# Mutations in a minibinder for a Thermodesulfovibrio nucleotidyltransferase domain

The target is a polymerase beta nucleotidyltransferase domain-containing protein from Thermodesulfovibrio.

Target sequence: MKELIEKEKILSKIRDILIKYGNSIKFAYLFGSVAKGHSDEYSDIDIGIYFAENLSDEVKNSVRFEIMDTLEPYKVDICYLDSDDIDPEIFLEATDGIPIIINDEETLYDARIKYVHLFEELKSLA

Starting binder sequence: QTAYEKFLEVVKKFAPEAEKDPEKQALIRAAAERVEEPVEAAKAADDDDDDGDDLLRRAEKALTREFMKLQMPLGLPQSAYLFLLDYLRQ

Predicted starting complex, target first:
């Protein structure tokens, strides 16, 4: 019961932060154990954020620090979904989670297609 | 196989309880209707046609968009997404 209230509060706090950055945030998801309802009060909060192209690392770091500061004392783990090095399985796991904000649905769908094909390819090599 | 038949196949395999819920059935039919045209266009295209690659990409996008709308309401796993996309290889 307390976990459900806490999850909605966490989502609202993160959404309020990300809205301020407008289209610099293409989409963001809450995922992992908290999103699945399998967490305890000390579980990490896993957040995936897809940043717009040409956004500076300084701005991305500012977003990350603001979220981490706002959600203390929880441990927050930020996954950069726009990273060229992202594990396809992690991208798909994140975007199977709970949407925090979706500003660019077309980028989301294009990326899901890319990573599902990469995931399938990697599975066939295993 | 029609798009509707494929969506029903996915639901029957991965979320069979949804077959009994009229609201979820309406979502499934609506999703299938929205992908029908782009999927039929892609399936009709020749593989070595430049337009065929664009049509295939548009069909994949439509299937992805509609799958994501159904995913949370129906509790569909990632494997259902892979299974749905296989429709375009048939």
């Amino acid at each position: 019961m307390k976990e459900l209230i806490e999850k909605e509060k966490i989502l609202s706090k993160i959404r309020d932060i990300l809205i301020k950055y407008g289209n610099s945030i293409k989409f963001a998801y809450l995922f992992g154990s908290v999103a699945k309802g399998h967490s305890d009060e000390y579980s990490d909060i896993d957040i995936g954020i897809y940043f717009a192209e040409n956004l500076s690392d300084e701005v991305k770091n500012s977003v990350r620090f603001e979220i981490m500061d706002t959600l203390e004392p929880y441990k927050v783990d930020i996954c950069y979904l726009d990273s060229d090095d992202i594990d396809p399985e992690i991208f798909l796991e994140a975007t199977d989670g709970i949407p925090i904000i979706i500003n660019d649905e077309e980028t989301l769908y294009d990326a899901r297609i890319k990573y599902v094909h990469l995931f399938e390819e990697l599975k066939s090599l295993a | 196989q029609t798009a509707y038949e494929k969506f029903l196949e996915v639901v029957k395999k991965f979320a069979p309880e949804a077959e009994k819920d009229p609201e979820k059935q309406a979502l499934i039919r609506a999703a299938a209707e929205r992908v029908e045209e782009p999927v039929e266009a892609a399936k009709a295209a020749d593989d070595d046609d430049d337009d065929g690659d664009d049509l295939l990409r548009r069909a994949e996008k439509a299937l992805t968009r509609e799958f994501m709308k159904l995913q949370m309401p129906l509790g569909l796993p990632q494997s259902a997404y892979l299974f749905l996309l296989d429709y375009l290889r048939q």

All structures and outcomes here are computed predictions, and none has been tested by experiment.

1. The first candidate has glutamate in place of Tyr81 in the binder's fifth helix. It is about level by the score with the template, the best design so far, which here is the starting binder. That binder has no reliable placement on the target, whereas Glu81 is modelled forming a salt bridge with target Arg112 and resting against Val116. The charges are complementary, but this alone brings no advantage, and the mutation is not kept.

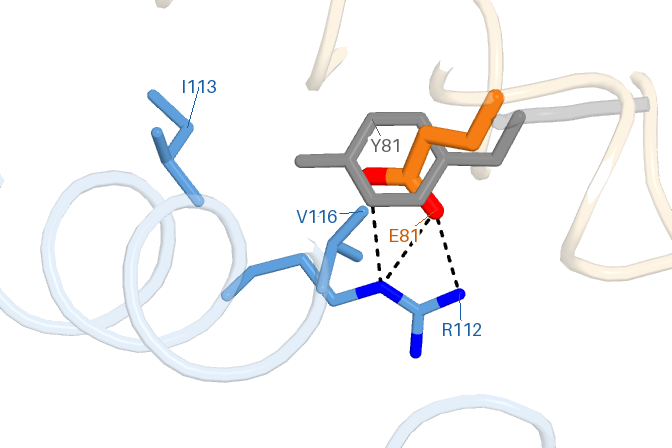
Glutamate in place of Tyr81 near target Arg112, Ile113 and Val116, with the old side chain gray, the new one orange and target residues blue. Each close-up shows one of several predicted models, with close polar atoms joined by dashes; a bond that most other predictions lack is treated as absent in the text.

2. Tyrosine replaces Arg57 and arginine replaces Met68 in the fourth helix, while histidine replaces Tyr81 in the fifth. The calculation disfavors this candidate. Neither it nor the template settles convincingly on the target, so there are no dependable contacts to explain the difference. The template is unchanged.

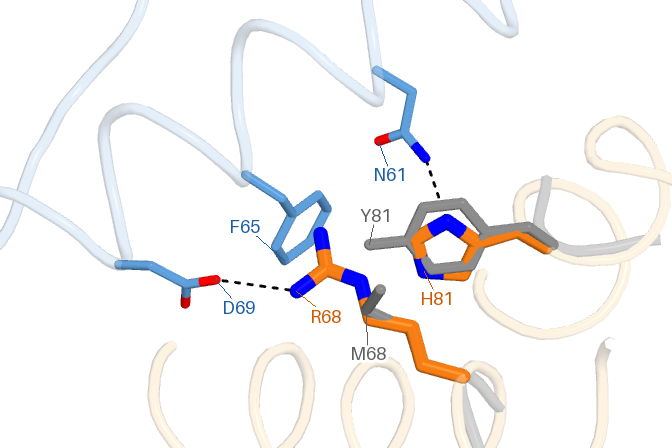
Arginine in place of Met68 and histidine in place of Tyr81 near target Asn61, Phe65 and Asp69, with the old binder overlaid on the new pose.

3. With serine in place of Gln71 in the fourth helix and tyrosine in place of Leu82 in the fifth, the candidate is a poorer predicted binder. Its position on the target remains uncertain, so the loss cannot be traced to a contact. Both mutations are dropped.

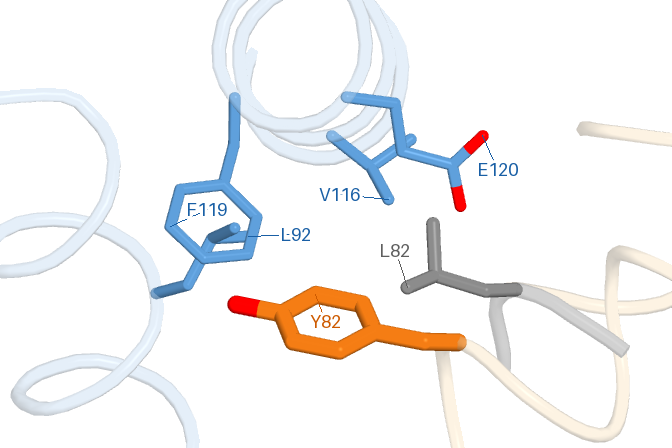
Tyrosine in place of Leu82, with target Leu92, Val116, Phe119 and Glu120.

4. This candidate combines tyrosine in place of Arg57, leucine in place of Gln78 in the fifth helix, and glutamate in place of Tyr81. It is a better predicted binder and becomes the template. Where no interface could be trusted before, Tyr57 now hydrogen-bonds to target Asp110 and lies against Ile113. The binder's Leu78 meets target Leu92 and Phe119, a nonpolar pair well suited to leucine, and Glu81 pairs with target Arg112. Glu81 was not enough alone, and Tyr57 appeared in a disfavored candidate, so the gain can be assigned only to the combination.

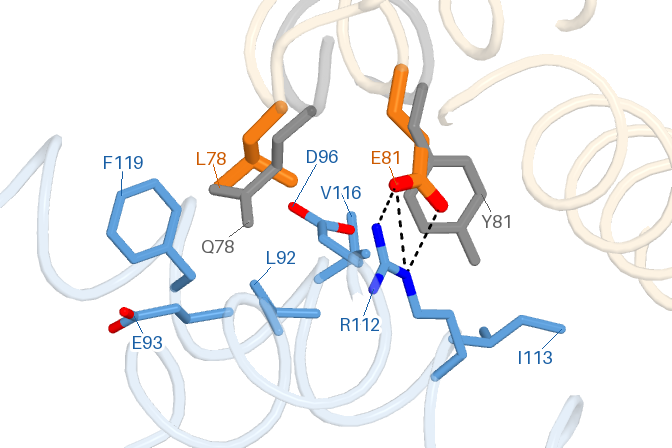
Leucine in place of Gln78 and glutamate in place of Tyr81, with target residues including Leu92, Arg112, Val116 and Phe119.

5. Methionine replaces Arg65 in the fourth helix, and phenylalanine and aspartate replace Leu82 and Arg89 in the fifth. Together they are expected to hurt greatly. In the template, Arg65 rests on target Tyr109, Leu82 touches target Glu120, and Arg89 forms a salt bridge with that same glutamate. The candidate has no dependable binding position. Turning an attraction to Glu120 into a repulsion is a plausible cause, though the other mutations may contribute. None is retained.

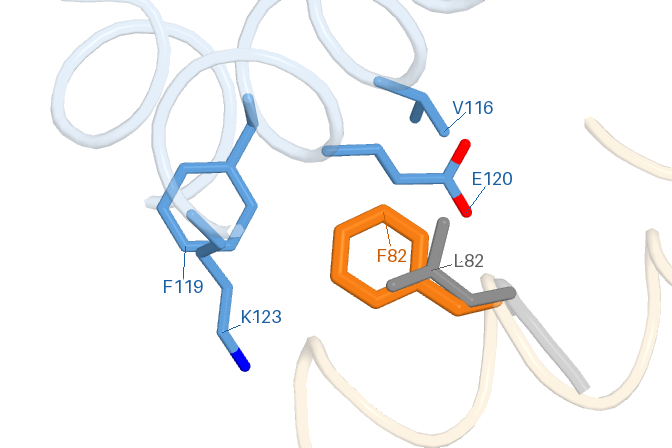
Phenylalanine in place of Leu82, with target Val116, Phe119, Glu120 and Lys123.

6. The next candidate carries phenylalanine in place of Met68, arginine in place of Leu82 and tyrosine in place of Leu85, also in the fifth helix. It is far inferior by the score and is set aside. The template's Met68 nestles among target Thr95, Leu108, Tyr109 and Arg112, while Leu82 meets Glu120 and Leu85 only grazes Val116. With the three larger side chains, the docking becomes uncertain. A rigid ring may fit poorly where flexible methionine lay, but that mutation is not isolated.

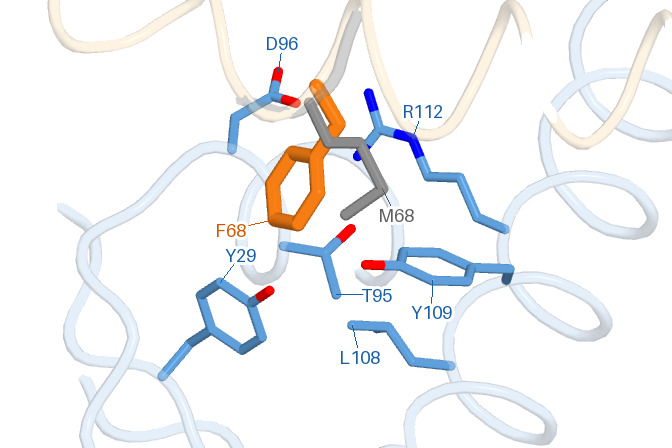
Phenylalanine in place of Met68, overlaid on the earlier design's pose near target Thr95, Leu108, Tyr109 and Arg112.

7. Two mutations fall in the fourth helix, tyrosine in place of Phe67 and glutamine in place of Met72. The calculation strongly favors the pair, and this candidate becomes the template. Phe67 made only glancing contact with target Arg112, whereas the added hydroxyl lets Tyr67 hydrogen-bond to target Asp96. Gln72 keeps methionine's packing against target Gly97 and Ile98 and adds hydrogen bonds to the backbone of Asp96 and Gly97. Both mutations add polar groups at little change in size, which seems to suit a spot where a target helix gives way to a loop. Their separate shares are unknown.

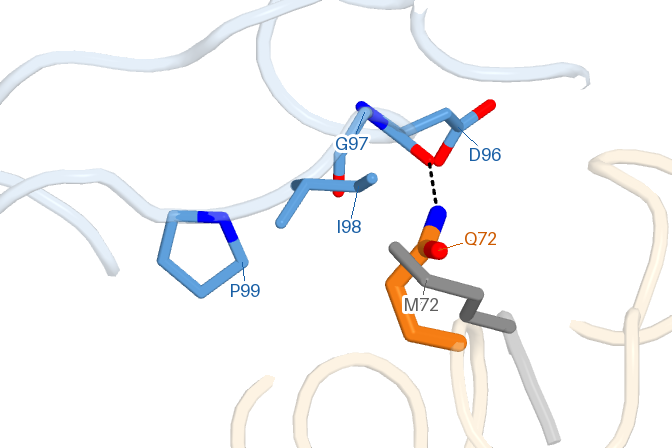
Glutamine in place of Met72, with target Asp96, Gly97, Ile98 and Pro99.

8. Proline takes the place of Lys61 in the fourth helix, leucine that of Gln71, and methionine that of Leu82. The result is a much poorer predicted binder, and the template stands. Lys61 had formed salt bridges with target Glu106 and Asp110 while lying along Tyr109 and Ile113. Gln71 had touched target Asp96, and Leu82 target Glu120. No trustworthy interface remains. Proline is the likeliest suspect, since it removes the positive charge and tends to disrupt a helix, although it is not tested alone.

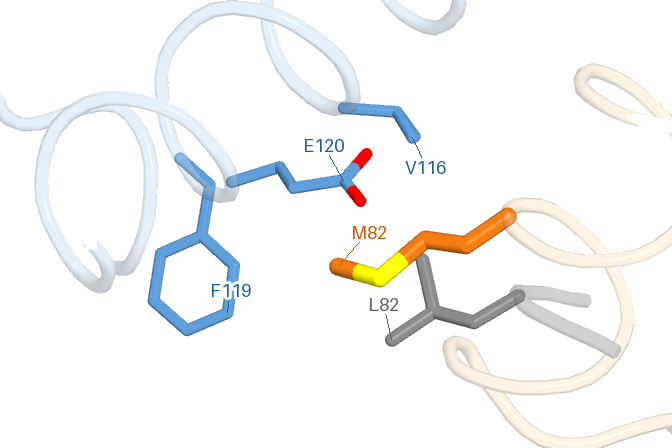
Methionine in place of Leu82, with target Val116, Phe119 and Glu120.

9. Tryptophan replaces both Tyr57 and Glu81, and leucine replaces Gln72. This set is expected to hurt substantially and is not kept. Trp57 touches target Asp110 without tyrosine's hydrogen bond. Leu72 lies against target Ile98 and Pro99, but its side chain cannot bond to the backbone. Trp81 trades the salt bridge for packing on target Leu92, Arg112 and Val116. Elsewhere, the binder's Leu85 settles onto Val116, but Thr64 leaves Arg112 and Leu78 leaves Leu92 and Phe119. Added nonpolar surface apparently fails to repay the lost polar bonds and displaced packing.

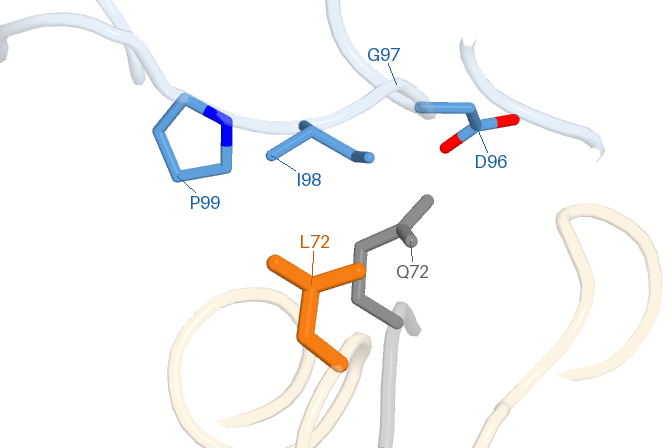
Leucine in place of Gln72, with target Asp96, Gly97, Ile98 and Pro99.

10. With tyrosine in place of Arg65, valine in place of Leu78 and methionine in place of Glu81, the candidate is strongly disfavored by the calculation. The template's residues here engage target Tyr109, the Leu92 and Phe119 pair, and Arg112, respectively, but the candidate cannot be placed with confidence. Valine may be too short for the nonpolar patch, and methionine cannot form the salt bridge. All three mutations are discarded.

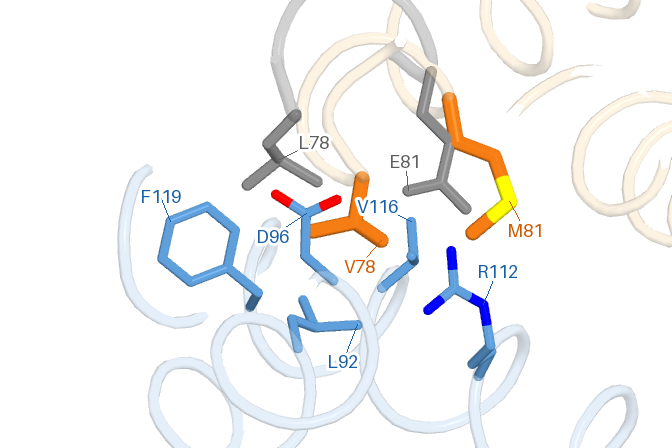
Valine in place of Leu78 and methionine in place of Glu81, with target Leu92, Asp96, Arg112, Val116 and Phe119.

11. Tryptophan is put in place of Met68, and methionine in place of Leu85. By the score, this candidate falls far below the template, which is retained. Met68 had fitted against target Leu108, Tyr109 and Arg112, while Leu85 merely brushed Val116, and the binding position is now in doubt. As in candidate 6, a ring at position 68 may crowd the site, but both candidates also alter Leu85.

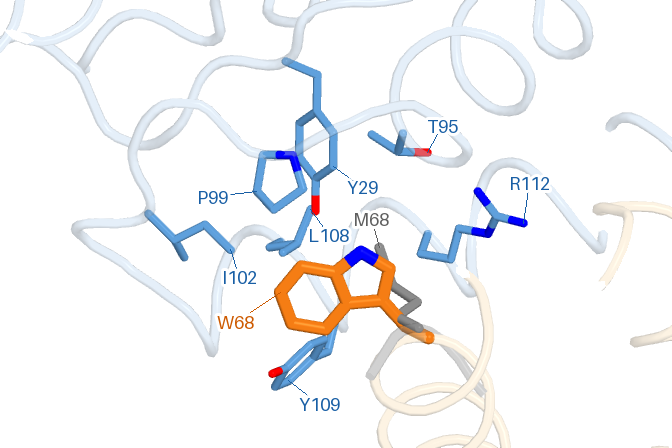
Tryptophan in place of Met68, overlaid on the earlier design's pose near target Thr95, Leu108, Tyr109 and Arg112.

12. A single mutation, tyrosine in place of Glu60 in the fourth helix, gives a much poorer predicted binder. Glu60 hydrogen-bonds to target His117, whereas Tyr60 only leans on it. Farther along the helix, Tyr67 loses its hydrogen bond to target Asp96 and Gln72 its contact with Ile98. The ring therefore seems to cost a local bond and shift the helix as well. Glu60 stays.

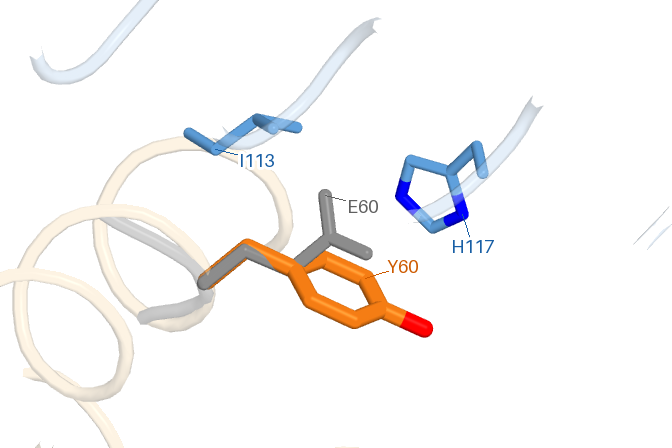
Tyrosine in place of Glu60, with target Ile113 and His117.

13. Lysine in place of Arg65, on its own, is expected to hurt. Both side chains are positive and both lie against target Tyr109, so the contacts offer no clear explanation. The template keeps its arginine.

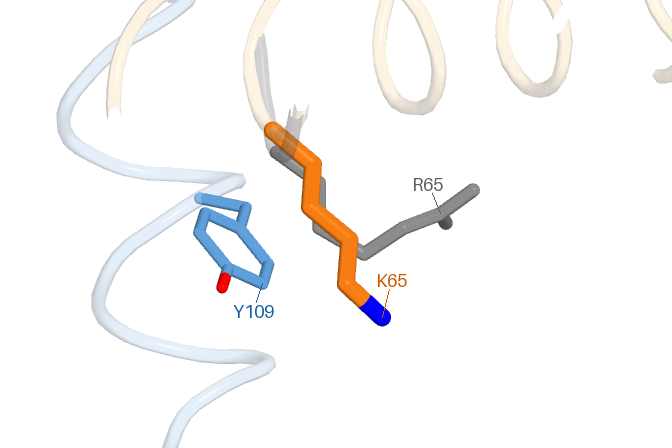
Lysine in place of Arg65, with target Tyr109.

14. Lysine again replaces Arg65, now with isoleucine in place of Leu82 and glutamate in place of Phe83 in the fifth helix. This candidate is superior by the score and becomes the template. Lys65 still rests on target Tyr109, and Ile82 touches target Glu120 as leucine did. Neither residue at position 83 makes lasting contact with the target, and the binder's Arg89 loses its salt bridge to Glu120. These contacts do not account for the gain. Since lysine alone was disfavored, the benefit presumably depends on one or both of its companions.

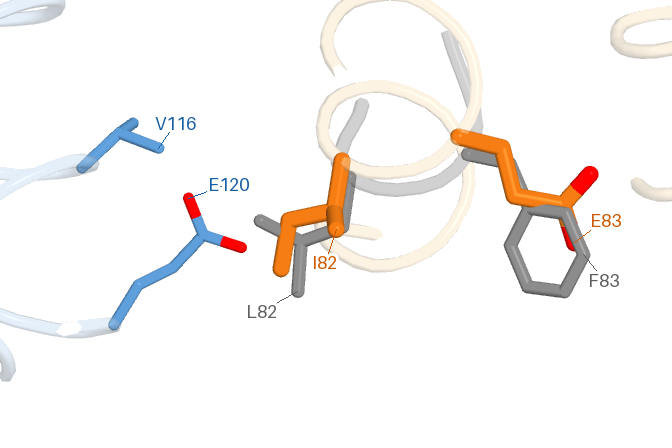
Isoleucine in place of Leu82 and glutamate in place of Phe83, with target Val116 and Glu120.

15. Valine replaces Pro73 in the fourth helix. The calculation favors the mutation, and it enters the template. Neither residue consistently touches the target, but the neighbors rearrange: the binder's Gln71 moves its hydrogen bond onto the backbone of target Asp96, while Gln72 gives up its own bond to that backbone. Removing proline's constraint may let this part of the helix sit more comfortably, an indirect effect.

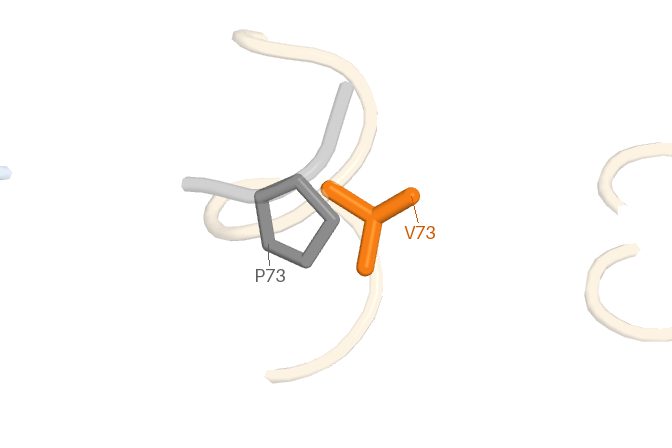
Valine in place of Pro73, with no target residue near enough to be drawn.

16. Tyrosine replaces both Lys65 and Gln71, and arginine replaces Ile82. The candidate is a far poorer predicted binder and is not adopted. The template's Lys65 lies on target Tyr109, Gln71 bonds to the backbone of Asp96, and Ile82 touches Glu120. After the mutations, no reliable placement is found. Arginine might seem a natural partner for Glu120, but as in candidate 6 it comes with other enlarged side chains, and its own effect is unknown.

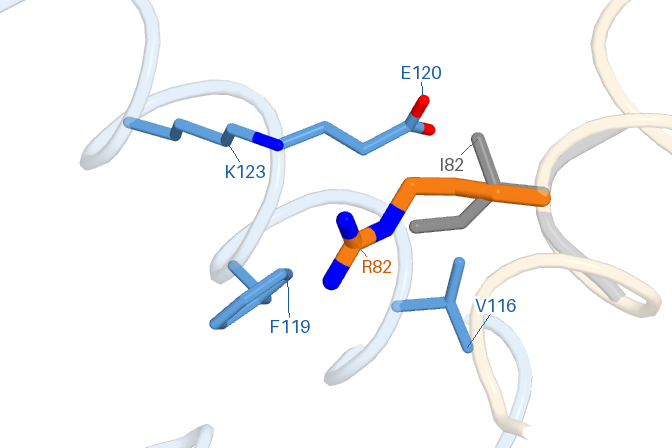
Arginine in place of Ile82, overlaid on the earlier design's pose near target Val116, Phe119, Glu120 and Lys123.

The best design overall is candidate 15, which carries forward the mutations of candidates 4, 7 and 14. It is a far better predicted binder than the starting design, and its interface is modelled with confidence.

Final binder sequence: QTAYEKFLEVVKKFAPEAEKDPEKQALIRAAAERVEEPVEAAKAADDDDDDGDDLLYRAEKALTKEYMKLQQVLGLPLSAEIELLDYLRQ

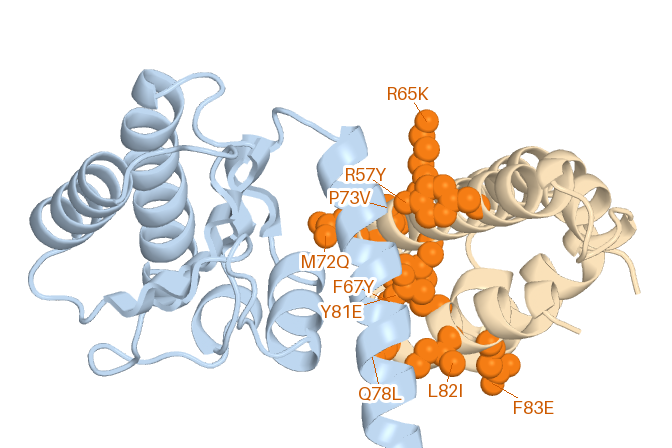
The final complex, with the target pale blue, the binder pale orange and side chains that differ from the start as orange spheres.

The predictions favor a binder whose fourth helix offers matched polar partners along the target. Tyrosine at 57 bonds to target Asp110, glutamate at 60 to His117, and lysine at 61 pairs with Glu106 and Asp110. Glutamines at 71 and 72 bond to the backbone of target Asp96 and Gly97. Between these groups, the binder's Thr64 packs against target Arg112 and Ile113, Lys65 against Tyr109, and flexible Met68 against Leu108, Tyr109 and Arg112. Valine is preferred to proline at 73. Tyr67 arrives with a large gain, though its bond to Asp96 is not evident in the final model.

On the fifth helix, the predictions favor aliphatic side chains beside a salt bridge: Leu78 on target Leu92 and Phe119, Ile82 against Glu120, Leu85 on Val116, and Glu81 paired with Arg112. The binder's Arg89 ends up hydrogen-bonded to target His117, while Asp86 sits near the like-charged target Glu120, a possible weakness left untested.

The calculation disfavors tyrosine at 60 and, on evidence from combined mutations only, proline at 61, rings at 65, 68 or 82, and nonpolar replacements for Gln72 or Glu81. Against this target, it generally prefers a side chain of fitting size with a polar partner to one that merely adds bulk.